Student: The target is the bacterial ribonuclease VapC: MKDKVLVDTPVWIEFFRGGNDPVSASLKPLLVRNSAAVSGIVVTELYRGAKGERELRFLMKFLEAVDYIKTDEEVYNKAGSMGHNLSKQGIHIGAVDLIIAQTALEHRMSLYSLDRHFERIAEHYPLKLFQ

The starting nanobody is: QVQLVEYGGGSVQAGGYLRLSCVASGSVSRYPMRGWYRQAPGKERELVASIDNVNVTVYADSVKGRFTISRDNAKNTVYLQMNSLKPEDTAVYYCAAWRLLTNDEDYWGQGTQVTVSS

Backbone model:
Amino acid sequence: MKDKVLVDTPVWIEFFRGGNDPVSASLKPLLVRNSAAVSGIVVTELYRGAKGERELRFLMKFLEAVDYIKTDEEVYNKAGSMGHNLSKQGIHIGAVDLIIAQTALEHRMSLYSLDRHFERIAEHYPLKLFQ
Amino acid sequence: QVQLVEYGGGSVQAGGYLRLSCVASGSVSRYPMRGWYRQAPGKERELVASIDNVNVTVYADSVKGRFTISRDNAKNTVYLQMNSLKPEDTAVYYCAAWRLLTNDEDYWGQGTQVTVSS
Repeated sequence: MKDKVLVDTPVWIEFFRGGNDPVSASLKPLLVRNSAAVSGIVVTELYRGAKGERELRFLMKFLEAVDYIKTDEEVYNKAGSMGHNLSKQGIHIGAVDLIIAQTALEHRMSLYSLDRHFERIAEHYPLKLFQ
Repeated sequence: QVQLVEYGGGSVQAGGYLRLSCVASGSVSRYPMRGWYRQAPGKERELVASIDNVNVTVYADSVKGRFTISRDNAKNTVYLQMNSLKPEDTAVYYCAAWRLLTNDEDYWGQGTQVTVSS
């Protein structure tokens, strides 16, 4: 059984900018085998960043084929608790990153991100990071 | 220097077909987005079809079902298959390449005329 990979905003941005970079090389196979997933907060960030109607229309079309992972009340509550516990250890993670990490934890998915904050979370929680 | 070159324009009777191609070169060959725009006399240029580097396509409503965009990355070439042509499709067709989520400018070809007669 193939695991889904929850893909964070910076990875999508690097992919959409194109080129022969390592991000594009790693994300393309996930898309081809239908293993890439997106959360609602990442969709929000991508659409908000679109630079006009041409770009927004393309992003909407692209994401139709990507699995959408819903975030429910339990995930928000656990994300808050995780942030509180990490803060007691001097680790300060923003709310968006906490929600993304908890979504991956709740659905037992690997998280693909370029942000090193998730490495700090993975030291204290069973968050799997895609590489 | 022109980094996008269109081929395949011409004149055809209504109901006919044409296939346009556009060859990318230089730095533009690495741009992920390719598309076709058209501009009829007195009208604004409009997007006809676009395709990205994993073959996600977008079409204008006026051409859906009649036109197909495709690409051959090994040849740095994008194609527009135009079937069931109508006089309303008469325009200069421009190849374009662009990047998403950047401030980089779009790149344009010089254009190729397509004329569809009744």

Tutor: All structures and outcomes here are computed predictions, untested by experiment.

Student: Numbering each chain sequentially, what does the binder edit Trp98Asp do?

Tutor: It is predicted to be severely damaging. Trp98, in CDR3, rests against the target's Arg54, and the mutant has no reliable binding pose. Aspartate could in principle pair with arginine, so the broad ring may matter more here than an opposite charge.

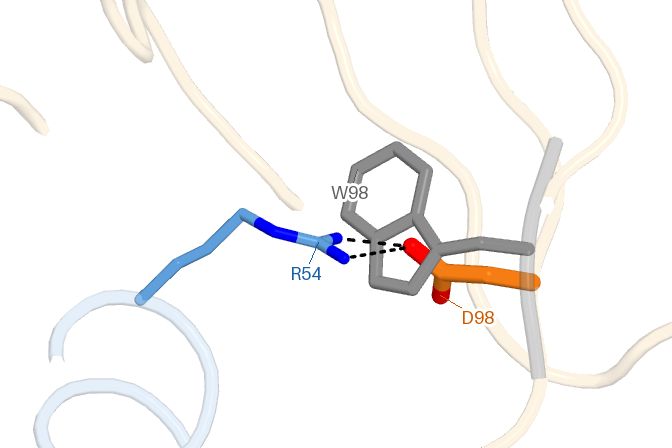
Trp98Asp beside target Arg54, with the old side chain gray, the new one orange and the target blue. Only one of the repeated predictions is pictured each time, with dashes for its possible hydrogen bonds; the discussion ignores those that don't recur across predictions.

Student: What about Asn53Ser + Val58Trp + Leu100Lys?

Tutor: This is also predicted to be very damaging, and the binder cannot be placed with confidence. Asn53 only grazes the target, but Val58 lies against target Arg57, Phe58 and Lys61, and Leu100 against target Phe16, Glu55 and Phe58. Bulk at 58 or charge between those phenylalanines could be responsible; the edits cannot be separated.

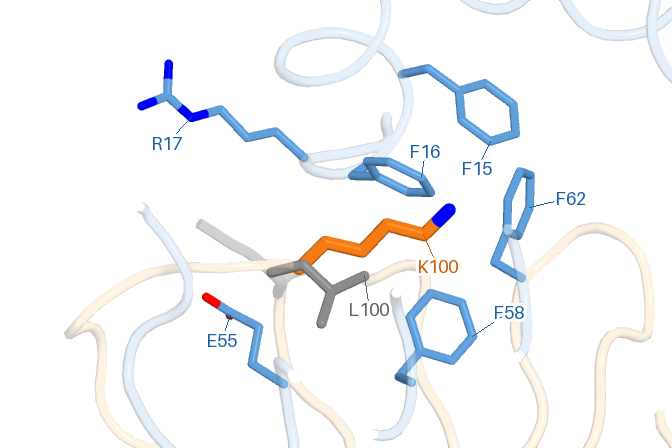
Leu100Lys, laid onto the earlier pose, near target Phe16, Glu55 and Phe58.

Student: How does Trp98Tyr fare?

Tutor: It is predicted to be advantageous, and becomes the best design so far. Tyrosine keeps an aromatic face against target Arg54, an arrangement that suits arginine's flat, charged end. The partner is unchanged, so the contacts do not explain its edge over tryptophan.

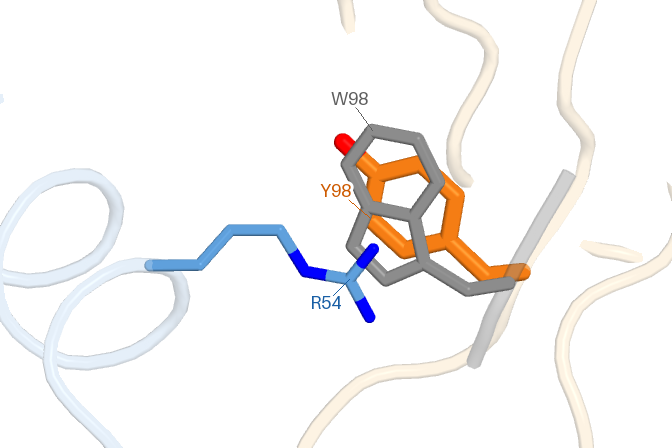
Trp98Tyr next to target Arg54.

Student: With Tyr98 in place, what does Leu101Tyr do?

Tutor: The edit is predicted to be advantageous and is carried forward. Leu101, in CDR3, touches target Ile13 and Phe16, while its backbone hydrogen-bonds to target Arg17 and Glu55. Tyrosine keeps all this, reaches the target's Gly49 and Leu59, and hydrogen-bonds to the backbone of its Leu46. The larger ring probably fills a mostly hydrophobic pocket more completely.

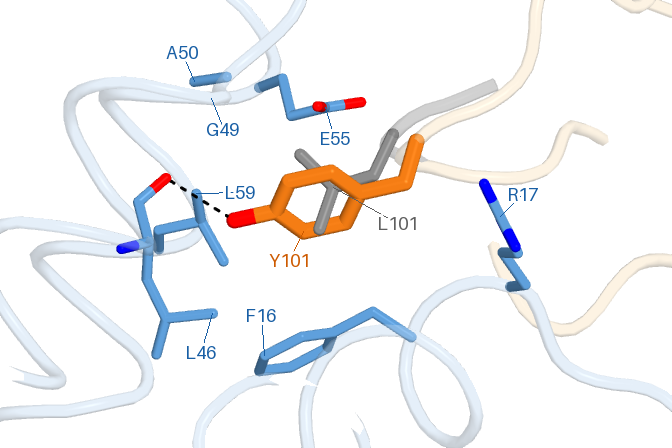
Leu101Tyr among target Phe16, Leu46, Gly49 and Leu59.

Student: And Tyr98Gly?

Tutor: That is predicted to be highly damaging. Glycine leaves no side chain to meet target Arg54, and no dependable pose emerges. Losing the ring is a likely cause, though a more flexible loop may contribute.

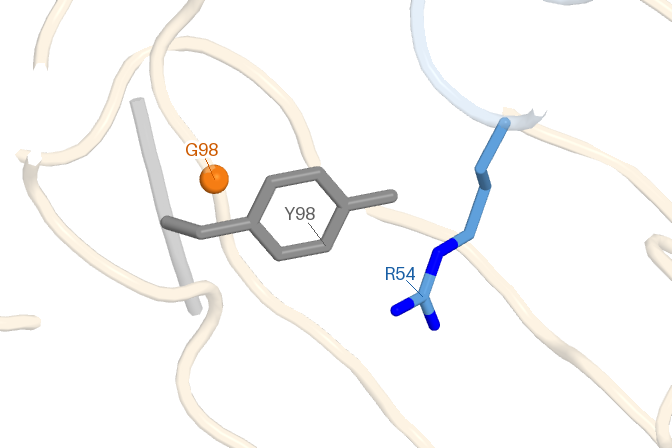
Tyr98Gly beside target Arg54.

Student: What happens with Val56Pro?

Tutor: The prediction is a strongly damaging effect, with no convincing complex. Val56, in CDR2, nestles against Phe58, Lys61 and Phe62 on a target helix. Proline is also nonpolar, but it restricts the backbone and removes an amide hydrogen, which may distort the loop.

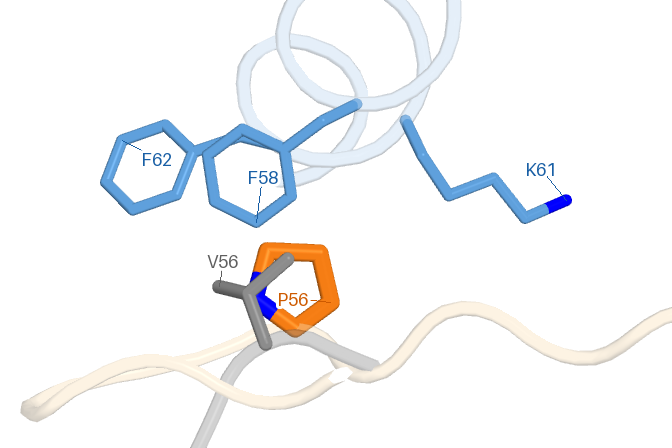
Val56Pro near target Phe58, Lys61 and Phe62.

Student: How about Arg30Ser + Asp52Gly + Val56Tyr?

Tutor: Together they are predicted to be very damaging, and the binder shifts position. Position 30 loses only a glancing contact, but Gly52 gives up Asp52's packing against target Phe58 and Phe62. Tyr56 keeps target Phe62 and meets Phe15, leaving Phe58 and Lys61. New contacts, including a salt bridge from binder Asp61 to target Lys61, do not compensate. Reshaping CDR2 may spoil its fit along the helix.

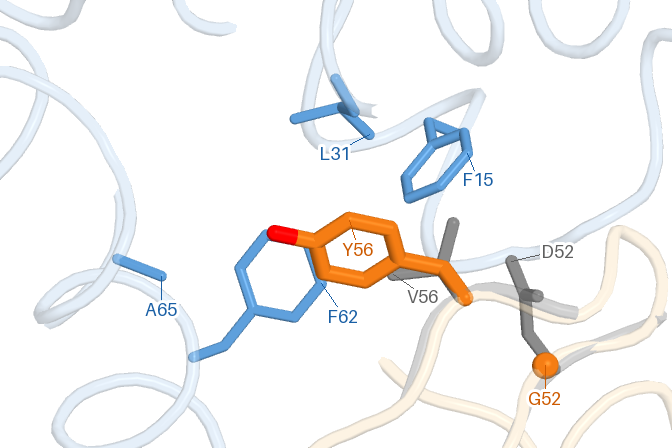
Val56Tyr + Asp52Gly, with the old binder laid onto the new pose, near target Phe15, Leu31, Phe62 and Ala65.

Student: What does Ser29Gln + Tyr59His + Tyr101Ile give?

Tutor: A combination predicted to be severely damaging, with no trustworthy pose. Beforehand, binder Ser29 hydrogen-bonds to target Gly19 and Asn20, and binder Tyr59's backbone to target Arg57. Isoleucine lacks Tyr101's reach and hydroxyl, so it may underfill the pocket, but any of the edits could contribute.

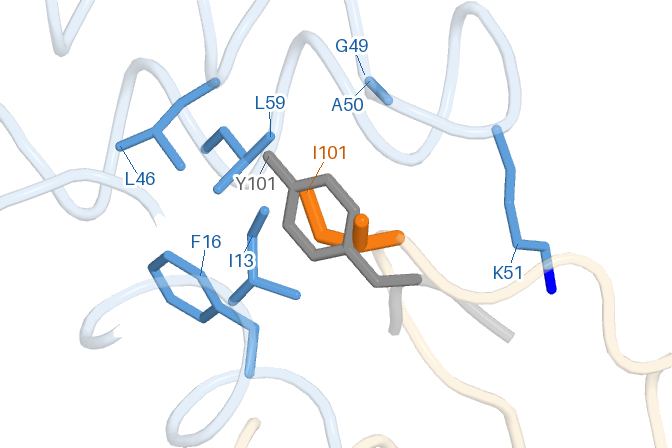
Tyr101Ile among target Ile13, Phe16, Leu46 and Leu59.

Student: And Pro32Asn + Tyr101Leu + Asn103Asp?

Tutor: This set is predicted to be damaging. Asp103 gains a salt bridge to target Lys51, but Leu101 loses the target's Leu46, Gly49 and Leu59. Pro32 sits against target Arg17 and Gly18, whereas asparagine only brushes the surface. Binder Tyr37 also loses its hydrogen bond to target Arg54. These losses apparently outweigh the new charge pair.

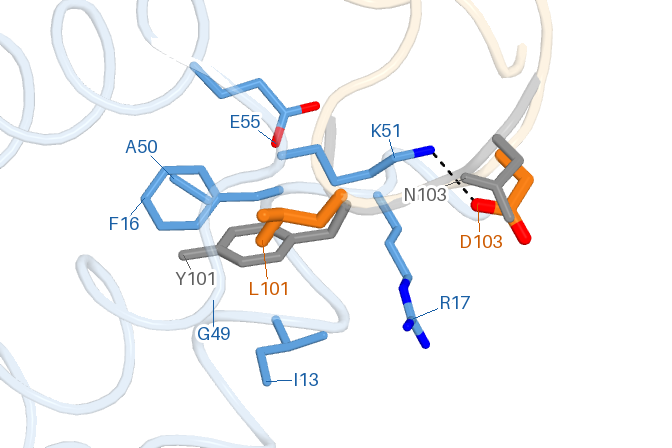
Tyr101Leu + Asn103Asp near target Ile13, Phe16, Gly49 and Lys51.

Student: What is the effect of Val56Leu?

Tutor: It is predicted to be highly damaging. Leucine touches the same target residues as valine, Phe58, Lys61 and Phe62, so the contacts offer no explanation. Valine's compact, beta-branched shape may suit this spot better.

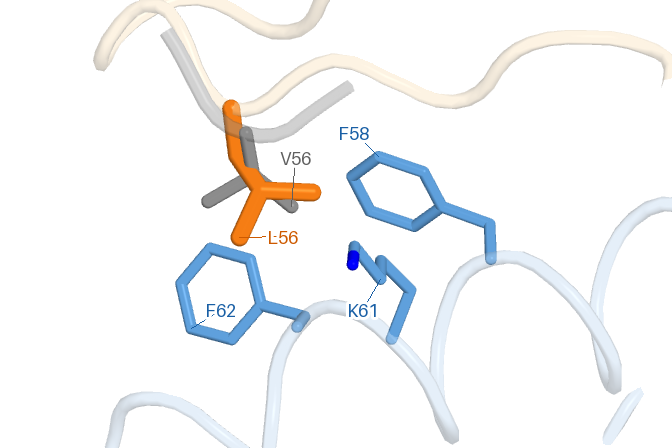
Val56Leu beside target Phe58, Lys61 and Phe62.

Student: How does Leu100Arg do?

Tutor: Arginine here is predicted to be very damaging. It keeps leucine's partners and adds a hydrogen bond to the backbone of target Phe16. However, binder Met33 and Asp52 lose target Phe58, binder Val54 loses target Lys28, and binder Arg99 comes close to the like-charged target Arg17. A long, charged side chain seems to disturb the surrounding fit.

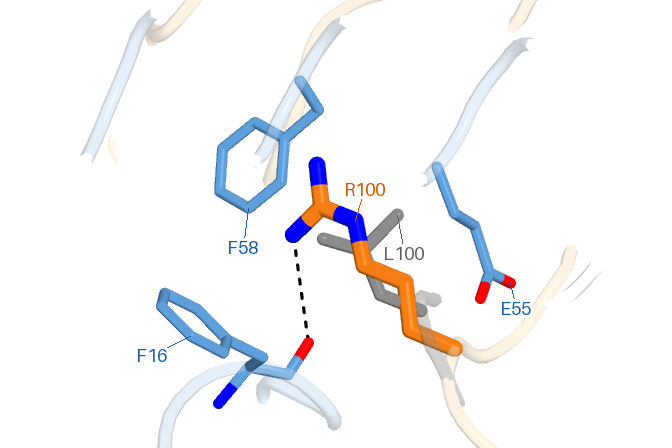
Leu100Arg with target Phe16, Glu55 and Phe58.

Student: What about Pro32Asp + Ser50Thr + Val58Thr?

Tutor: Strongly damaging is the prediction, and the binder's placement is uncertain. Binder Ser50 only skims target Phe58, while Pro32 and Val58 provide nonpolar packing, by target Gly18 and Phe58 respectively. Making those two more polar may be costly, though no edit is isolated.

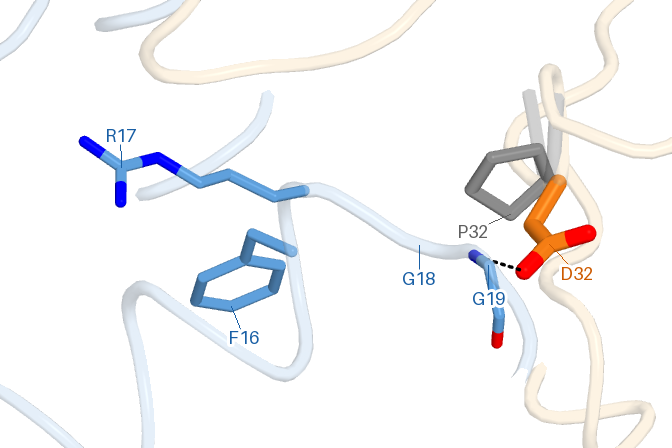
Pro32Asp near target Phe16, Arg17, Gly18 and Gly19.

Student: What comes of Asp52Asn + Leu100Phe + Tyr101Phe?

Tutor: These edits are predicted to be advantageous, and join Tyr98 in the best design so far. Asn52 keeps target Phe58 but drops Phe62. Phe100 retains leucine's partners and adds a backbone-to-backbone hydrogen bond with target Phe16. Phe101 stays in the pocket, packing against target Leu46 instead of hydrogen-bonding to it, so the hydroxyl appears dispensable in this combination. Rings plausibly suit this phenylalanine-rich surface, but the gain belongs to the whole set.

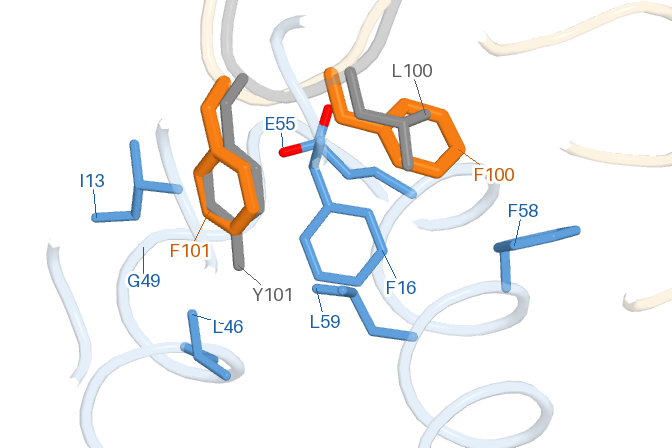
Leu100Phe + Tyr101Phe among target Ile13, Phe16, Leu46, Phe58 and Leu59.

Student: From there, what does Arg30Phe + Arg99Lys + Phe101Leu do?

Tutor: It is predicted to be severely damaging, leaving no reliable pose. Binder Arg30 is peripheral, but Arg99 lies along target Arg17 and hydrogen-bonds to its backbone. Lysine may not reproduce that, and leucine at 101 reaches less of the pocket in earlier designs. Their separate effects are unknown.

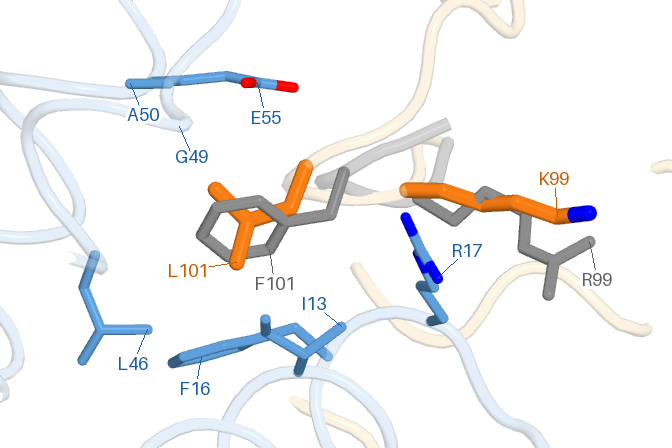
Arg99Lys + Phe101Leu near target Ile13, Phe16, Arg17 and Leu46.

Student: And Tyr98Glu?

Tutor: Glutamate is predicted to be highly damaging. Despite its negative charge, it makes no lasting contact with target Arg54. Other CDR3 residues pick up target Lys51, while binder Phe100 loses its backbone hydrogen bond to target Phe16. This suggests that the ring at 98 helps position the loop.

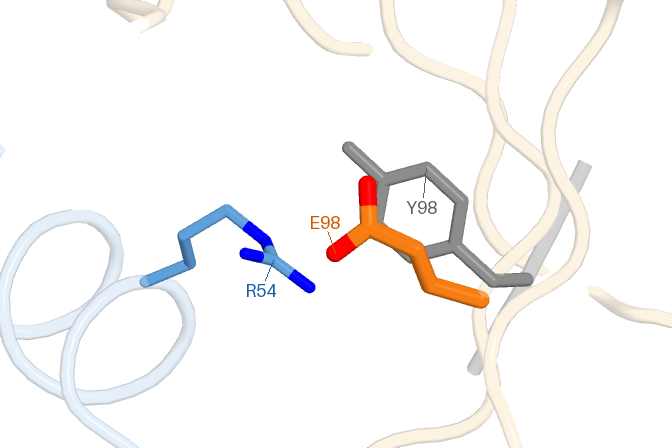
Tyr98Glu beside target Arg54.

Student: How does Val56Gly + Thr57Val + Tyr98Asn fare?

Tutor: The combination is predicted to be very damaging, with no convincing complex. Binder Thr57 hardly reaches target Lys61, but the other edits remove the valine against target Phe58 and Phe62 and the ring against target Arg54. Both positions are sensitive to single edits, so either loss could matter.

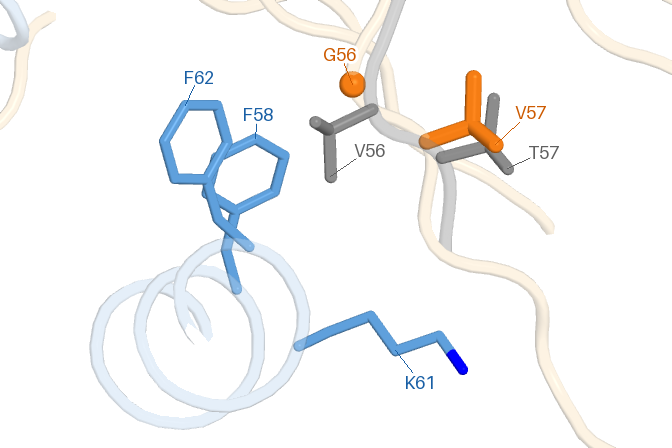
Val56Gly + Thr57Val near target Phe58, Lys61 and Phe62.

Student: Which design is best overall?

Tutor: The one carrying Asp52Asn + Trp98Tyr + Leu100Phe + Leu101Phe. It is predicted to be far better than the start, with a confidently modelled interface.

Its sequence is: QVQLVEYGGGSVQAGGYLRLSCVASGSVSRYPMRGWYRQAPGKERELVASINNVNVTVYADSVKGRFTISRDNAKNTVYLQMNSLKPEDTAVYYCAAYRFFTNDEDYWGQGTQVTVSS

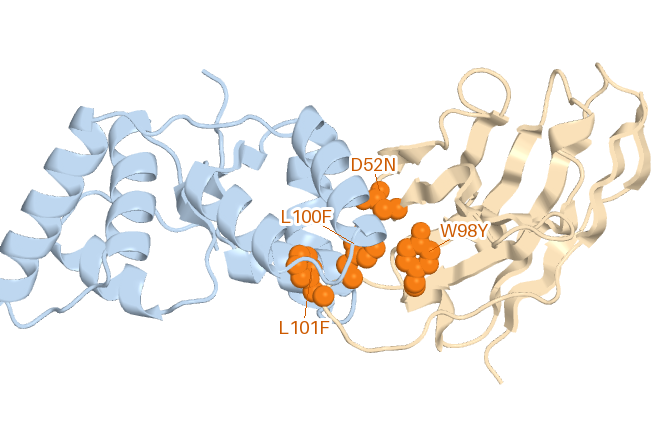
The final complex, with the target pale blue, the binder pale orange and side chains that differ from the start as orange spheres.

Student: So what does this target want from a binder?

Tutor: The predictions favor an aromatic CDR3. Tyrosine at 98 lies against target Arg54, and phenylalanine or tyrosine at 101 fills the pocket formed by target Ile13, Phe16, Leu46, Gly49 and Leu59. Position 100 suits a hydrophobic side chain by target Phe16 and Phe58, with phenylalanine favored in combination with Asn52 and Phe101.

In CDR2, they favor keeping valine at 56, with Val54 and Val58 adding nonpolar contact nearby. The best design also retains polar links from binder Tyr37 and Asp106 to target Arg54, and from binder Arg99 to target Arg17, though none is tested alone.

The predictions argue against acids or glycine at 98, positive charge at 100, smaller aliphatic side chains at 101, and proline or even leucine at 56. On this surface, close packing appears to be worth more than added charge.